Antibody mutations against a MarR family transcriptional regulator

The target was a MarR family winged helix-turn-helix transcriptional regulator from an unclassified Demequina, possibly a single domain of it: MTGTDVPDEIRESLETVDGAVMSLRRFASSARPDQTAGGDRLEMSTVLVVDAVSRHGGRATVGAVATELHVVSTTATRLVDRAETAGMVTREASPDDGRRVEVLLTRRGRELDAQALDFRVERLSTLLADWDPARIARFAADLAQFAEAAEAQQRERGTR

The starting antibody Fv, numbered sequentially along its heavy and light chains, was: VH: EVQLVESGAEVKKPGSSVKVSCKASGGVFSYLYITWVRQAPGQGLEWVGGFLIRYGIRNYAQKFQGRVTITADESTSTAYMELTSLTSEDTAVYYCARQLIHHFGALDPWGQGTLVTVSS VL: DIQLTQSPSSLSASVGDRVTITCQASQDGNGYLNWYQQKPGKAPNLLIYDDSRLRTGVPSRFRGSGSGTDFTFTISSLQPEDIATYYCQQDDNGRLTFGQGTRLEIK

Predicted starting complex, target first:
């Protein structure tokens, strides 16, 4: 793929997307739920582990957590250990493969996940307060498709 | 506001297979967790299995392991449940439903159901 | 595997009555309990999720409570449109389990 093949008519739009993505990286880094939730003084890493497991349907290998958090396997193991010590996850042997260990949410972990989601949704509602529902729905659909395309491209590079 | 629409009723002979479709609209299809639940006439609800599409994760109830296959076609936003080696005990209404990821196990919305009748 | 047992299996009550249905899990599966309403000839509808949270649009006369193995569903003032079968349901580590159902009729 060469950058010189980009049509002029969409180039300005693509540069705008690039600038927005750069800004969002800074936003995501600075606005973490545990710093503002106040009720549970849990480490951000624990909130992120819980979210990763939840997005995998409530069960995830340590490798899946590592992929979701963009960390190496040894780091993911340490983060899962801390989340387990905090009472938010447990480890169990997979019923399908007894040698495979899966991370599951405890009830406290599920409560944390729901509270953190409510906080993030409320924050998004504030950011989009002036948007009507139809516009929000279109934005959500486009953003989700873009994120999926980016993840798919990353997987292809990771296998080379 | 996700909506789920299922394929029409089917009559099958014992030993054959059935493939029920569930077309989703609203939301982003690859982000859905599609679950199948059946209900025999006059009976309660029985979980069959589910498919968390984004991650390719399939879960099947032990009773159906080896006979059920759940798939999805992103180009048509349609999930499928195929059940093989049918017997009269498989006569039921087959529902698809969206399982809420952050509200563990909760199913909302449901399709209208597909009656599958297995008779000789 | 967790089994969910609802009590009673059926009941009749008058409009305005308080109705209570219980759901007992055979063991604590570390999962939330959900409640569904199914009217004759229709698909089930989610009423209550995460033990006690009402789905948007569900009337406030419906309530869920409990934790661990013992859960309760209550209709504070029964209405004619509440004729249905009610199911509890739980996620046991990726496996969904339903109660056997409670058939509710109006006298």
């Amino acid at each position: 793929m060469t950058g010189t093949d980009v049509p002029d008519e969409i180039r300005e739009s693509l540069e705008t997307v690039d600038g927005a993505v750069m800004s969002l990286r800074r936003f995501a880094s600075s606005a973490r739920p545990d710093q503002t939730a106040g009720g549970d003084r849990l480490e951000m890493s624990t909130v992120l582990v819980v979210d990763a497991v939840s997005r995998h349907g409530g069960r995830a290998t340590v490798g899946a957590v590592a992929t979701e958090l963009h960390v190496v396997s040894t780091t993911a193991t340490r983060l899962v250990d801390r989340a387990e010590t905090a009472g938010m996850v447990t480890r169990e042997a997979s019923p399908d493969d007894g040698r495979r260990v899966e991370v599951l949410l405890t009830r406290r972990g599920r409560e944390l996940d729901a509270q953190a989601l409510d906080f993030r949704v409320e924050r998004l509602s504030t950011l989009l307060a002036d948007w009507d529902p139809a516009r929000i729905a279109r934005f959500a659909a486009d953003l989700a498709q873009f994120a999926e395309a980016a993840e798919a491209q990353q997987r292809e590079r990771g296998t080379r | 506001e996700v909506q789920l629409v299922e394929s029409g009723a089917e009559v099958k002979k014992p030993g054959s297979s059935v493939k029920v479709s569930c077309k989703a609209s609203g939301g982003v299809f690859s982000y859905l967790y599609i679950t199948w639940v059946r209900q025999a006439p006059g009976q309660g609800l029985e979980w069959v299995g589910g498919f968390l599409i984004r991650y390719g994760i399939r879960n099947y109830a032990q009773k159906f392991q080896g006979r059920v296959t759940i798939t999805a076609d992103e180009s048509t936003s349609t999930a499928y449940m195929e059940l093989t080696s049918l017997t009269s005990e498989d006569t039921a209404v087959y529902y698809c439903a969206r399982q809420l990821i952050h509200h563990f196990g909760a199913l909302d919305p449901w399709g209208q159901g597909t009656l599958v009748t297995v008779s000789s | 595997d967790i089994q969910l047992t609802q009590s009673p299996s059926s009941l009749s009550a008058s409009v305005g009555d308080r109705v209570t249905i219980t759901c007992q899990a055979s063991q604590d599966g570390n999962g939330y309990l959900n409640w569904y309403q199914q009217k004759p000839g229709k698909a089930p509808n989610l009423l209550i999720y995460d033990d006690s949270r009402l789905r948007t649009g569900v009337p406030s006369r419906f309530r869920g409570s409990g934790s661990g193995t013992d859960f309760t569903f209550t209709i504070s003032s029964l209405q004619p449109e509440d004729i249905a079968t009610y199911y509890c349901q739980q996620d046991d580590n990726g496996r969904l389990t339903f109660g056997q159902g409670t058939r509710l009729e109006i006298k």

All structures and binding changes described here were predicted by computer, and none was measured in the lab.

Design 1. Heavy I101L was entered together with light G31I and D51N. Predicted affinity for the target: much worsened. In the starting antibody, heavy Ile101 in CDR-H3 had only grazed target Ser54 and Arg55. Light Gly31 in CDR-L1 had hydrogen-bonded through its backbone to target Arg107, which also formed a salt bridge with light Asp51 in CDR-L2. The mutant could not be placed reliably on the target. Added bulk and lost charge beside Arg107 may have contributed, but the three effects could not be separated. The starting antibody remained the current lead.

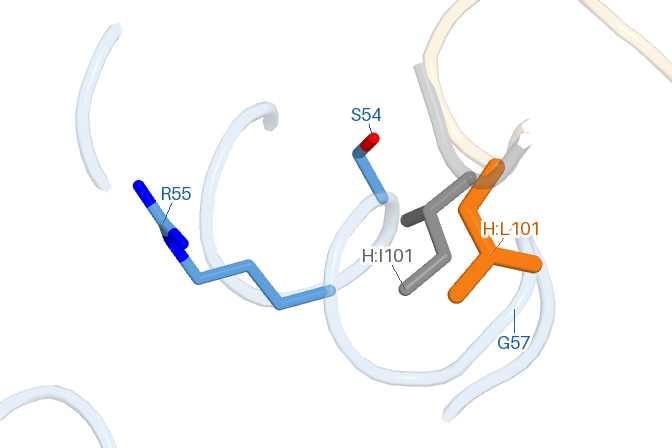
Heavy I101L overlaid on the earlier pose near target Ser54, Arg55 and Gly57, with the old side chain gray, the new one orange and target residues blue. Dashes in these pictures mark polar contacts in a single prediction; only those that persist from model to model count as bonds in the text.

Design 2. Heavy L52Q with light N30T and G31E was expected to weaken binding greatly. Heavy Leu52 in CDR-H2 had packed against target His56, while light Asn30 had brushed target Arg107 and Arg110 and light Gly31 had made its backbone bond to Arg107. No dependable bound structure emerged. Polar glutamine may have been a poorer partner for the histidine ring, and a glutamate near the arginines was not enough to rescue the combination. The current lead stood.

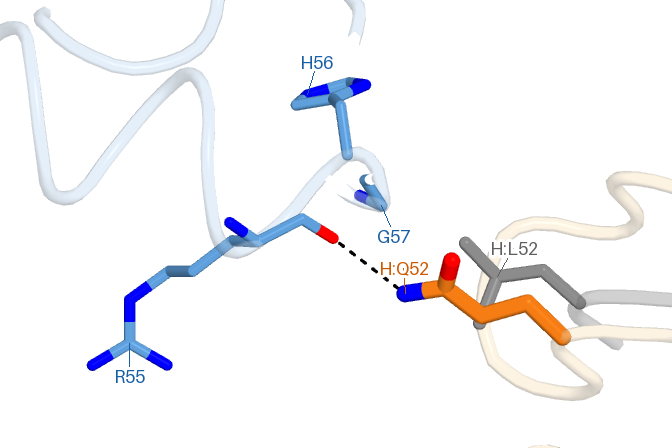
Heavy L52Q beside target Arg55, His56 and Gly57.

Design 3. Modeling suggested that, upon heavy Y55H and light D51Q, the antibody retained about the same affinity. Heavy Tyr55 in CDR-H2 had rested on target Arg55 and His56 and hydrogen-bonded to Glu68, whereas histidine kept only the His56 contact. Light Gln51 gave up the salt bridge to target Arg107 and found no lasting replacement. Elsewhere, heavy Phe104 lost contact with target Leu105, and light Tyr32 gained a hydrogen bond to target Glu111. Either the lost contacts mattered little or the new bond offset them. Neither mutation was carried forward.

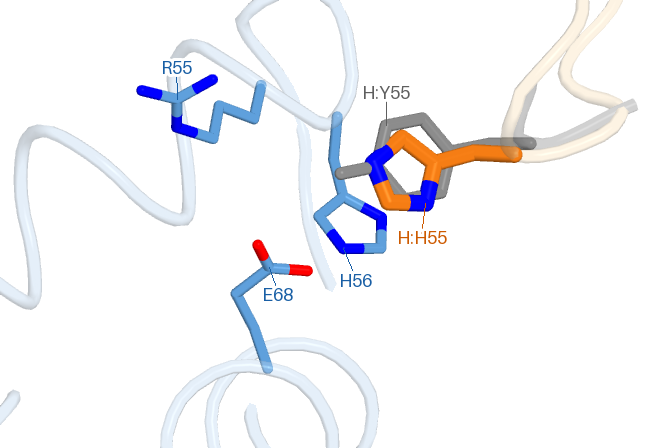
Heavy Y55H beside target Arg55, His56 and Glu68.

Design 4. When light N30E, G31T and Y32F were introduced in CDR-L1, the predicted verdict for binding was improvement. Where Asn30 had hardly touched the target, Glu30 lay against target Arg107, hydrogen-bonded to its backbone, and used its own backbone to bond to Arg110. Thr31 preserved the backbone bond to Arg107 and added packing and a hydrogen bond with Arg110. Tyr32 had packed only against Arg110, but Phe32 also reached target Arg107 and Glu111. These long charged side chains have nonpolar stems, which probably suited an aromatic ring flanked by hydrogen-bonding neighbors. All three mutations entered the current lead, sharing the credit.

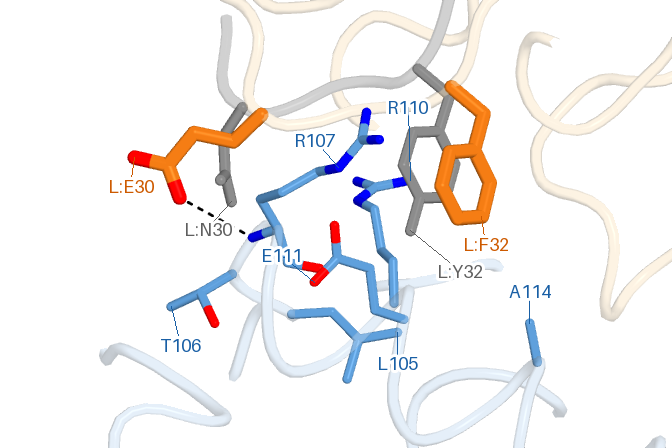
Light Y32F and N30E beside target Thr106, Arg107, Arg110 and Glu111.

Design 5. Computed for light E30I, F32L and R53L: far weaker binding to the target. Light Glu30 and Phe32 had engaged the patch around target Arg107 and Arg110, and light Arg53 in CDR-L2 had formed a salt bridge with target Asp118. The model found no convincing complex. Aliphatic side chains can make neither hydrogen bonds nor salt bridges, so they were probably a poor match for this charged surface. Design 4 remained the current lead.

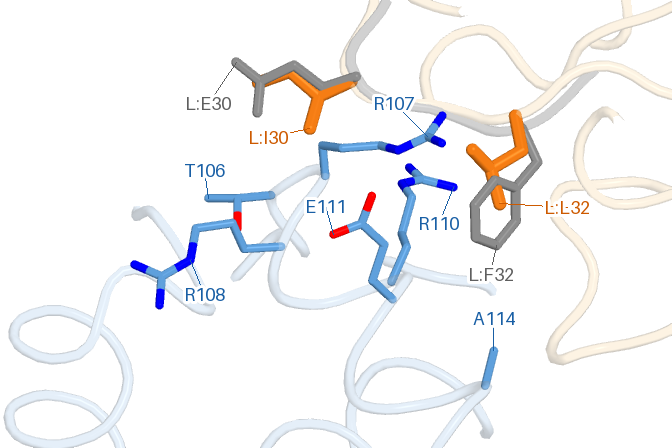
Light E30I and F32L overlaid on the earlier pose near target Arg107, Arg110 and Glu111.

Design 6. Heavy Y31N and light F32W were recorded as a pair. Predicted affinity: sharply reduced. Heavy Tyr31 in CDR-H1 had only skimmed target Ala144, Ala147, Glu148 and Glu151, while light Phe32 had nestled against target Arg107, Arg110 and Glu111. The mutant's position on the target was uncertain. Tryptophan may have been too large for that site, though a role for the heavy-chain mutation could not be excluded. Both were dropped.

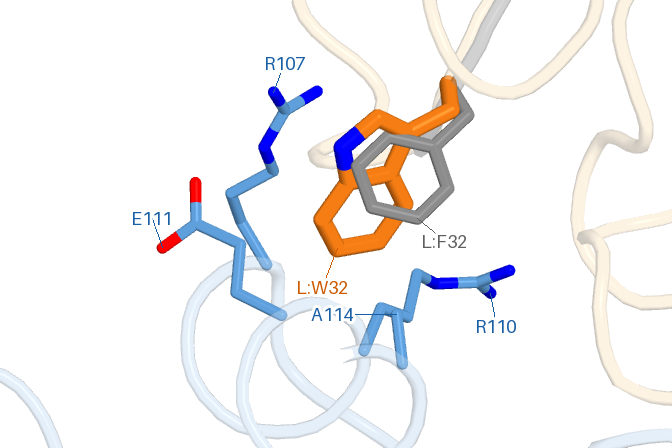
Light F32W overlaid on the earlier pose near target Arg107, Arg110, Glu111 and Ala114.

Design 7. Heavy R54Y with heavy F104S was expected to impair binding severely. Heavy Arg54 in CDR-H2 had formed a salt bridge with target Glu151, despite lying near the like charge of target Arg55. Heavy Phe104 in CDR-H3 had packed against target Ser54, Leu105, Arg110 and Asp113. No trustworthy pose was obtained. Losing the salt bridge was a plausible cause, while the effect of serine at heavy position 104 remained unknown. The current lead was unchanged.

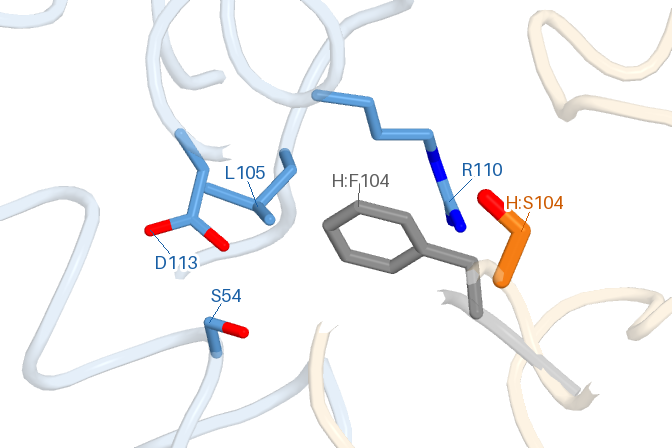
Heavy F104S overlaid on the earlier pose near target Ser54, Leu105, Arg110 and Asp113.

Design 8. Modeling indicated that, upon heavy R54L and H102Y, the antibody lost much of its affinity. Heavy His102 in CDR-H3 had hydrogen-bonded to target Ser54 and Asp113 and packed against Arg55 and Leu117. The mutant did not settle into a clear binding mode. Tyrosine is longer than histidine and may have been unable to reproduce those bonds, and leucine could not replace the charge that heavy Arg54 had offered to target Glu151. Neither mutation was kept.

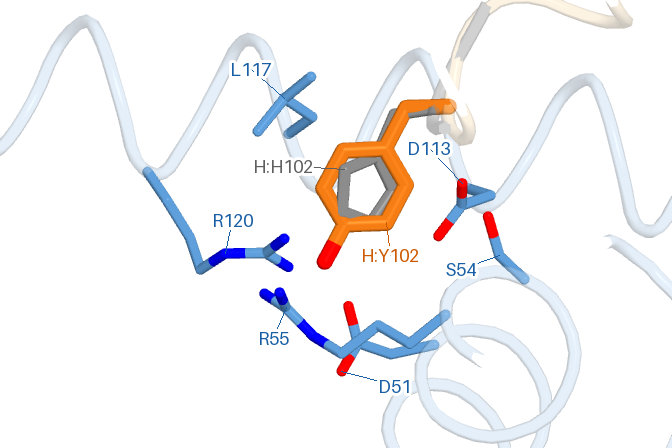
Heavy H102Y overlaid on the earlier pose near target Ser54, Arg55, Asp113 and Leu117.

Design 9. With heavy R54Y and light N93M introduced, the computed verdict for binding was strong impairment. Light Asn93 in CDR-L3 had hydrogen-bonded to target Arg59 through its backbone, something methionine could in principle also do. The complex again could not be modeled with confidence. This design shared the removal of heavy Arg54 with designs 7 and 8, which pointed toward the salt bridge to target Glu151 without isolating it. Design 4 stayed the current lead.

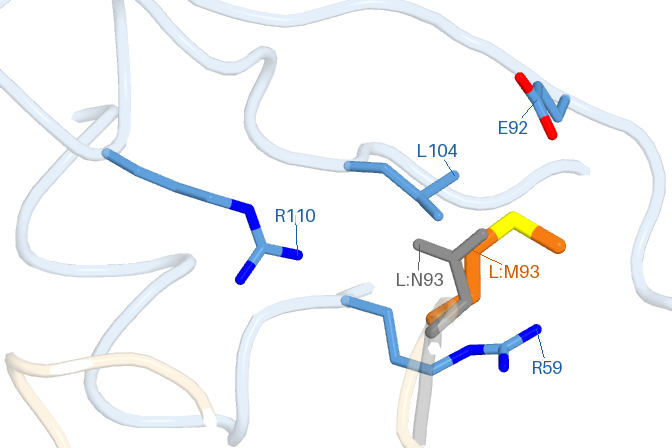
Light N93M beside target Arg59, Leu104 and Arg110.

Design 10. Computed for heavy I101D and F104Y with light F32E: much weaker binding. In the current lead, heavy Ile101 had made a backbone hydrogen bond to target Ser54 and leaned on Arg55, heavy Phe104 had contacted the site around target Leu105, and light Phe32 had packed against target Arg107, Arg110 and Glu111. No reliable arrangement was found for the mutant. Putting carboxylates in place of nonpolar side chains may have cost more in packing and desolvation than the nearby arginines could repay. All three mutations were set aside.

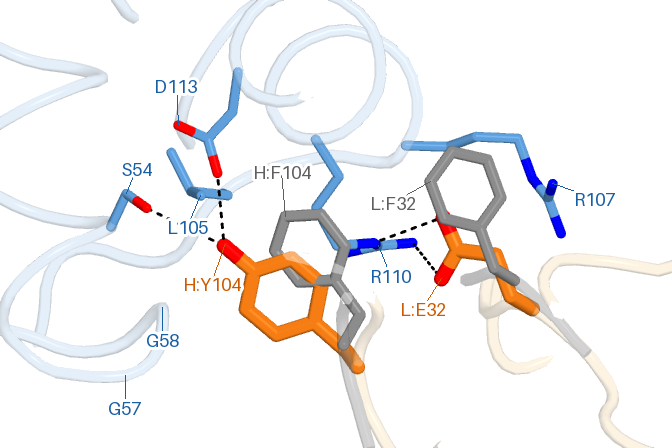
Heavy F104Y and light F32E near target Ser54, Leu105, Arg107, Arg110 and Asp113.

Design 11. Heavy S30R and Y55N were logged with light N93Y. Predicted affinity for the target: improved. In CDR-H1, heavy Ser30 had hydrogen-bonded to target Glu148, and Arg30 now packed against it and formed a salt bridge, although it also approached the positive target Arg155. Heavy Asn55 kept the contact with target His56 and traded tyrosine's bond to Glu68 for one to the backbone of target Arg55. Heavy Arg54 picked up a salt bridge to Glu68, while heavy His102 lost its bond to target Ser54. Light Tyr93 exchanged the backbone bond to target Arg59 for packing across Gly58, Arg59, Leu104 and Arg110, plus a hydrogen bond to the Leu105 backbone. Better charge pairing and broader coverage probably both helped, and this design became the current lead.

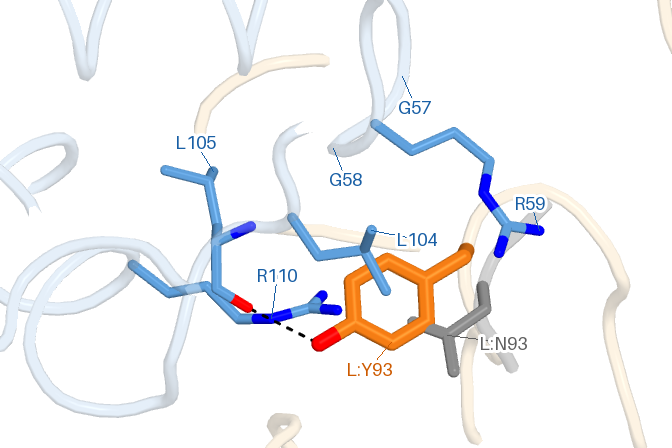
Light N93Y beside target Gly58, Arg59, Leu104, Leu105 and Arg110.

Design 12. Heavy F104L with light E30L and F32D was expected to weaken binding drastically. Heavy Phe104 had still been packed near target Leu105, and light Glu30 and Phe32 had held the patch around target Arg107. The model gave no credible bound pose. In effect, CDR-L1 had swapped the places of its acidic and nonpolar side chains, which suggested that their exact positions mattered, though the heavy-chain mutation could also have contributed. Design 11 remained the current lead.

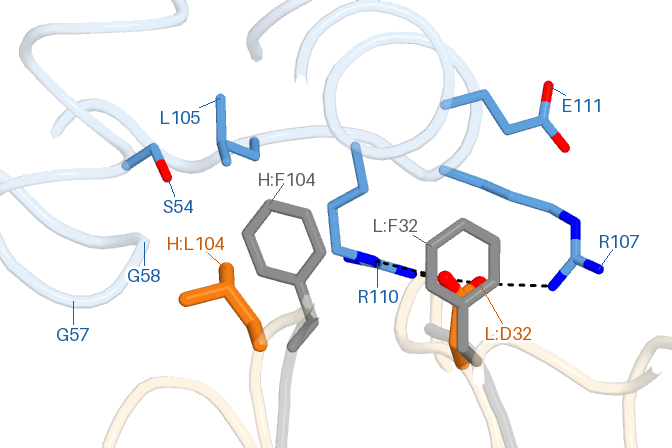
Heavy F104L and light F32D near target Ser54, Leu105, Arg107, Arg110 and Glu111.

Design 13. Modeling suggested that, upon heavy R54E and light F32L, the antibody lost affinity. Heavy Arg54 had bridged to target Glu68 and Glu151, whereas Glu54 made neither bridge and put a negative charge near Glu151. Light Leu32 made only glancing contact with target Arg107, Arg110 and Glu111, where phenylalanine had packed. Charge repulsion and looser packing were both likely contributors, and neither mutation was adopted.

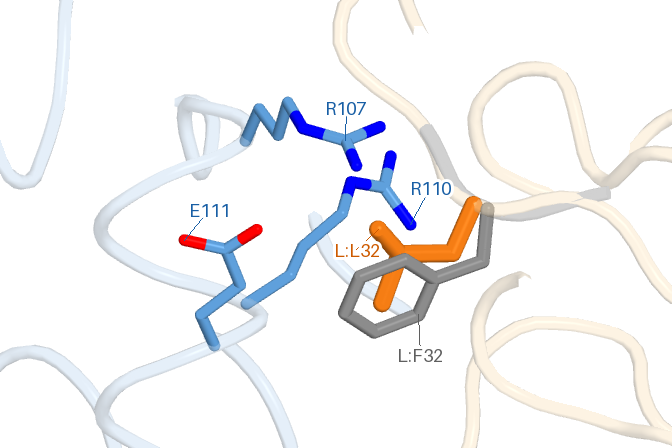
Light F32L beside target Arg107, Arg110 and Glu111.

Design 14. When heavy Y31R, I101F and F104R were introduced, the predicted verdict for binding was impairment. Heavy Arg31 traded packing against target Ala144 for salt bridges to Glu148 and Glu151. Heavy Phe101, like isoleucine before it, scarcely touched target Ser54 and Arg55. Heavy Arg104 kept no stable contact where phenylalanine had packed, perhaps being repelled by target Arg110. Elsewhere, heavy Val28 gained contact with target Glu148, and heavy Asn55 switched its hydrogen bond from the target's Arg55 backbone to His56. The new salt bridges did not secure a net gain, and the current lead stood.

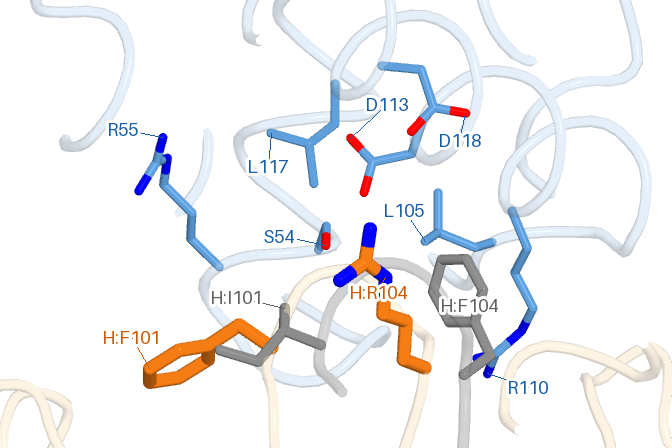
Heavy F104R and I101F near target Ser54, Arg55, Leu105, Arg110 and Asp113.

Design 15. Computed for heavy L52I and F104A: tighter binding to the target. Heavy Ile52 packed against target His56 as leucine had. Heavy Ala104 gave up phenylalanine's packing against target Ser54, Leu105, Arg110 and Asp113, and merely grazed Arg110. Heavy Ile101 gained packing against target Arg55 and light Glu30 against target Thr106, while light Thr31 lost its hydrogen bond to Arg110. The contacts did not clearly explain the gain, although removing the ring may have let neighboring residues settle closer. Both mutations entered the current lead.

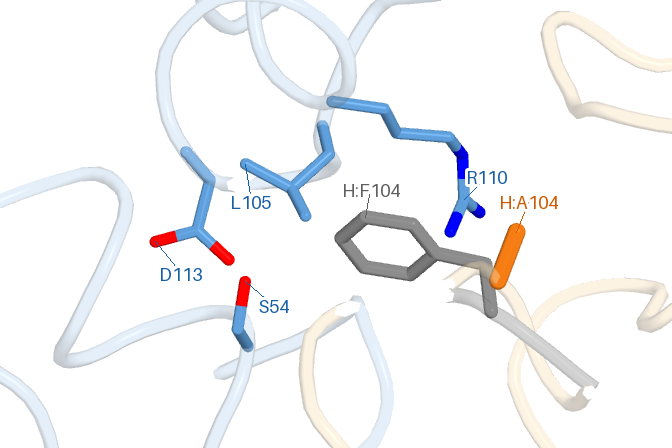
Heavy F104A beside target Ser54, Leu105, Arg110 and Asp113.

Design 15 was the best overall, with a confidently modeled interface and far better predicted binding than the starting antibody. It carried heavy S30R, L52I, Y55N and F104A and light N30E, G31T, Y32F and N93Y.

Its sequence was: VH: EVQLVESGAEVKKPGSSVKVSCKASGGVFRYLYITWVRQAPGQGLEWVGGFIIRNGIRNYAQKFQGRVTITADESTSTAYMELTSLTSEDTAVYYCARQLIHHAGALDPWGQGTLVTVSS VL: DIQLTQSPSSLSASVGDRVTITCQASQDGETFLNWYQQKPGKAPNLLIYDDSRLRTGVPSRFRGSGSGTDFTFTISSLQPEDIATYYCQQDDYGRLTFGQGTRLEIK

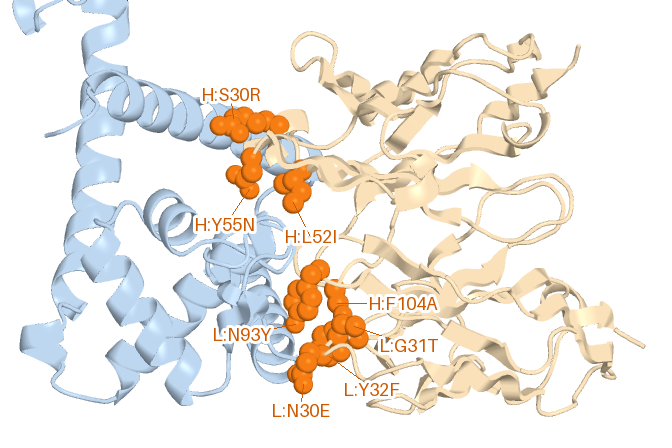
The whole final complex, with the target pale blue, the antibody pale orange and the side chains that differ from the start shown as orange spheres.

On the light chain, the predictions favored glutamate at 30, threonine at 31 and phenylalanine at 32 against target Arg107, Arg110 and Glu111. They also favored tyrosine at 93, spanning the target's Gly58–Arg59 loop and Leu104–Leu105 strand. Light Asp51 and Arg53 supplied salt bridges to target Arg107 and Asp118, although the former appeared dispensable in one design.

On the heavy chain, they favored arginines at 30 and 54 facing target Glu148, Glu68 and Glu151. Target His56 was met by isoleucines at 52 and 57 and by asparagine at 55. Heavy Ile101 lay against target Ser54 and Arg55, heavy His102 engaged target Asp113 and Leu117, and heavy Val28 and Tyr31 covered target Ala144. Alanine was enough at heavy 104, despite phenylalanine's broader contact.

Because every design combined mutations, these preferences were inferences. With that limit, the predictions argued against removing or reversing the charge at heavy 54, placing an aliphatic residue at light 30, or replacing light Phe32 with leucine, tryptophan or an acid. They favored opposite charges where side chains could pair, and a well-fitted aromatic ring where the target's charged side chains offered a surface for packing.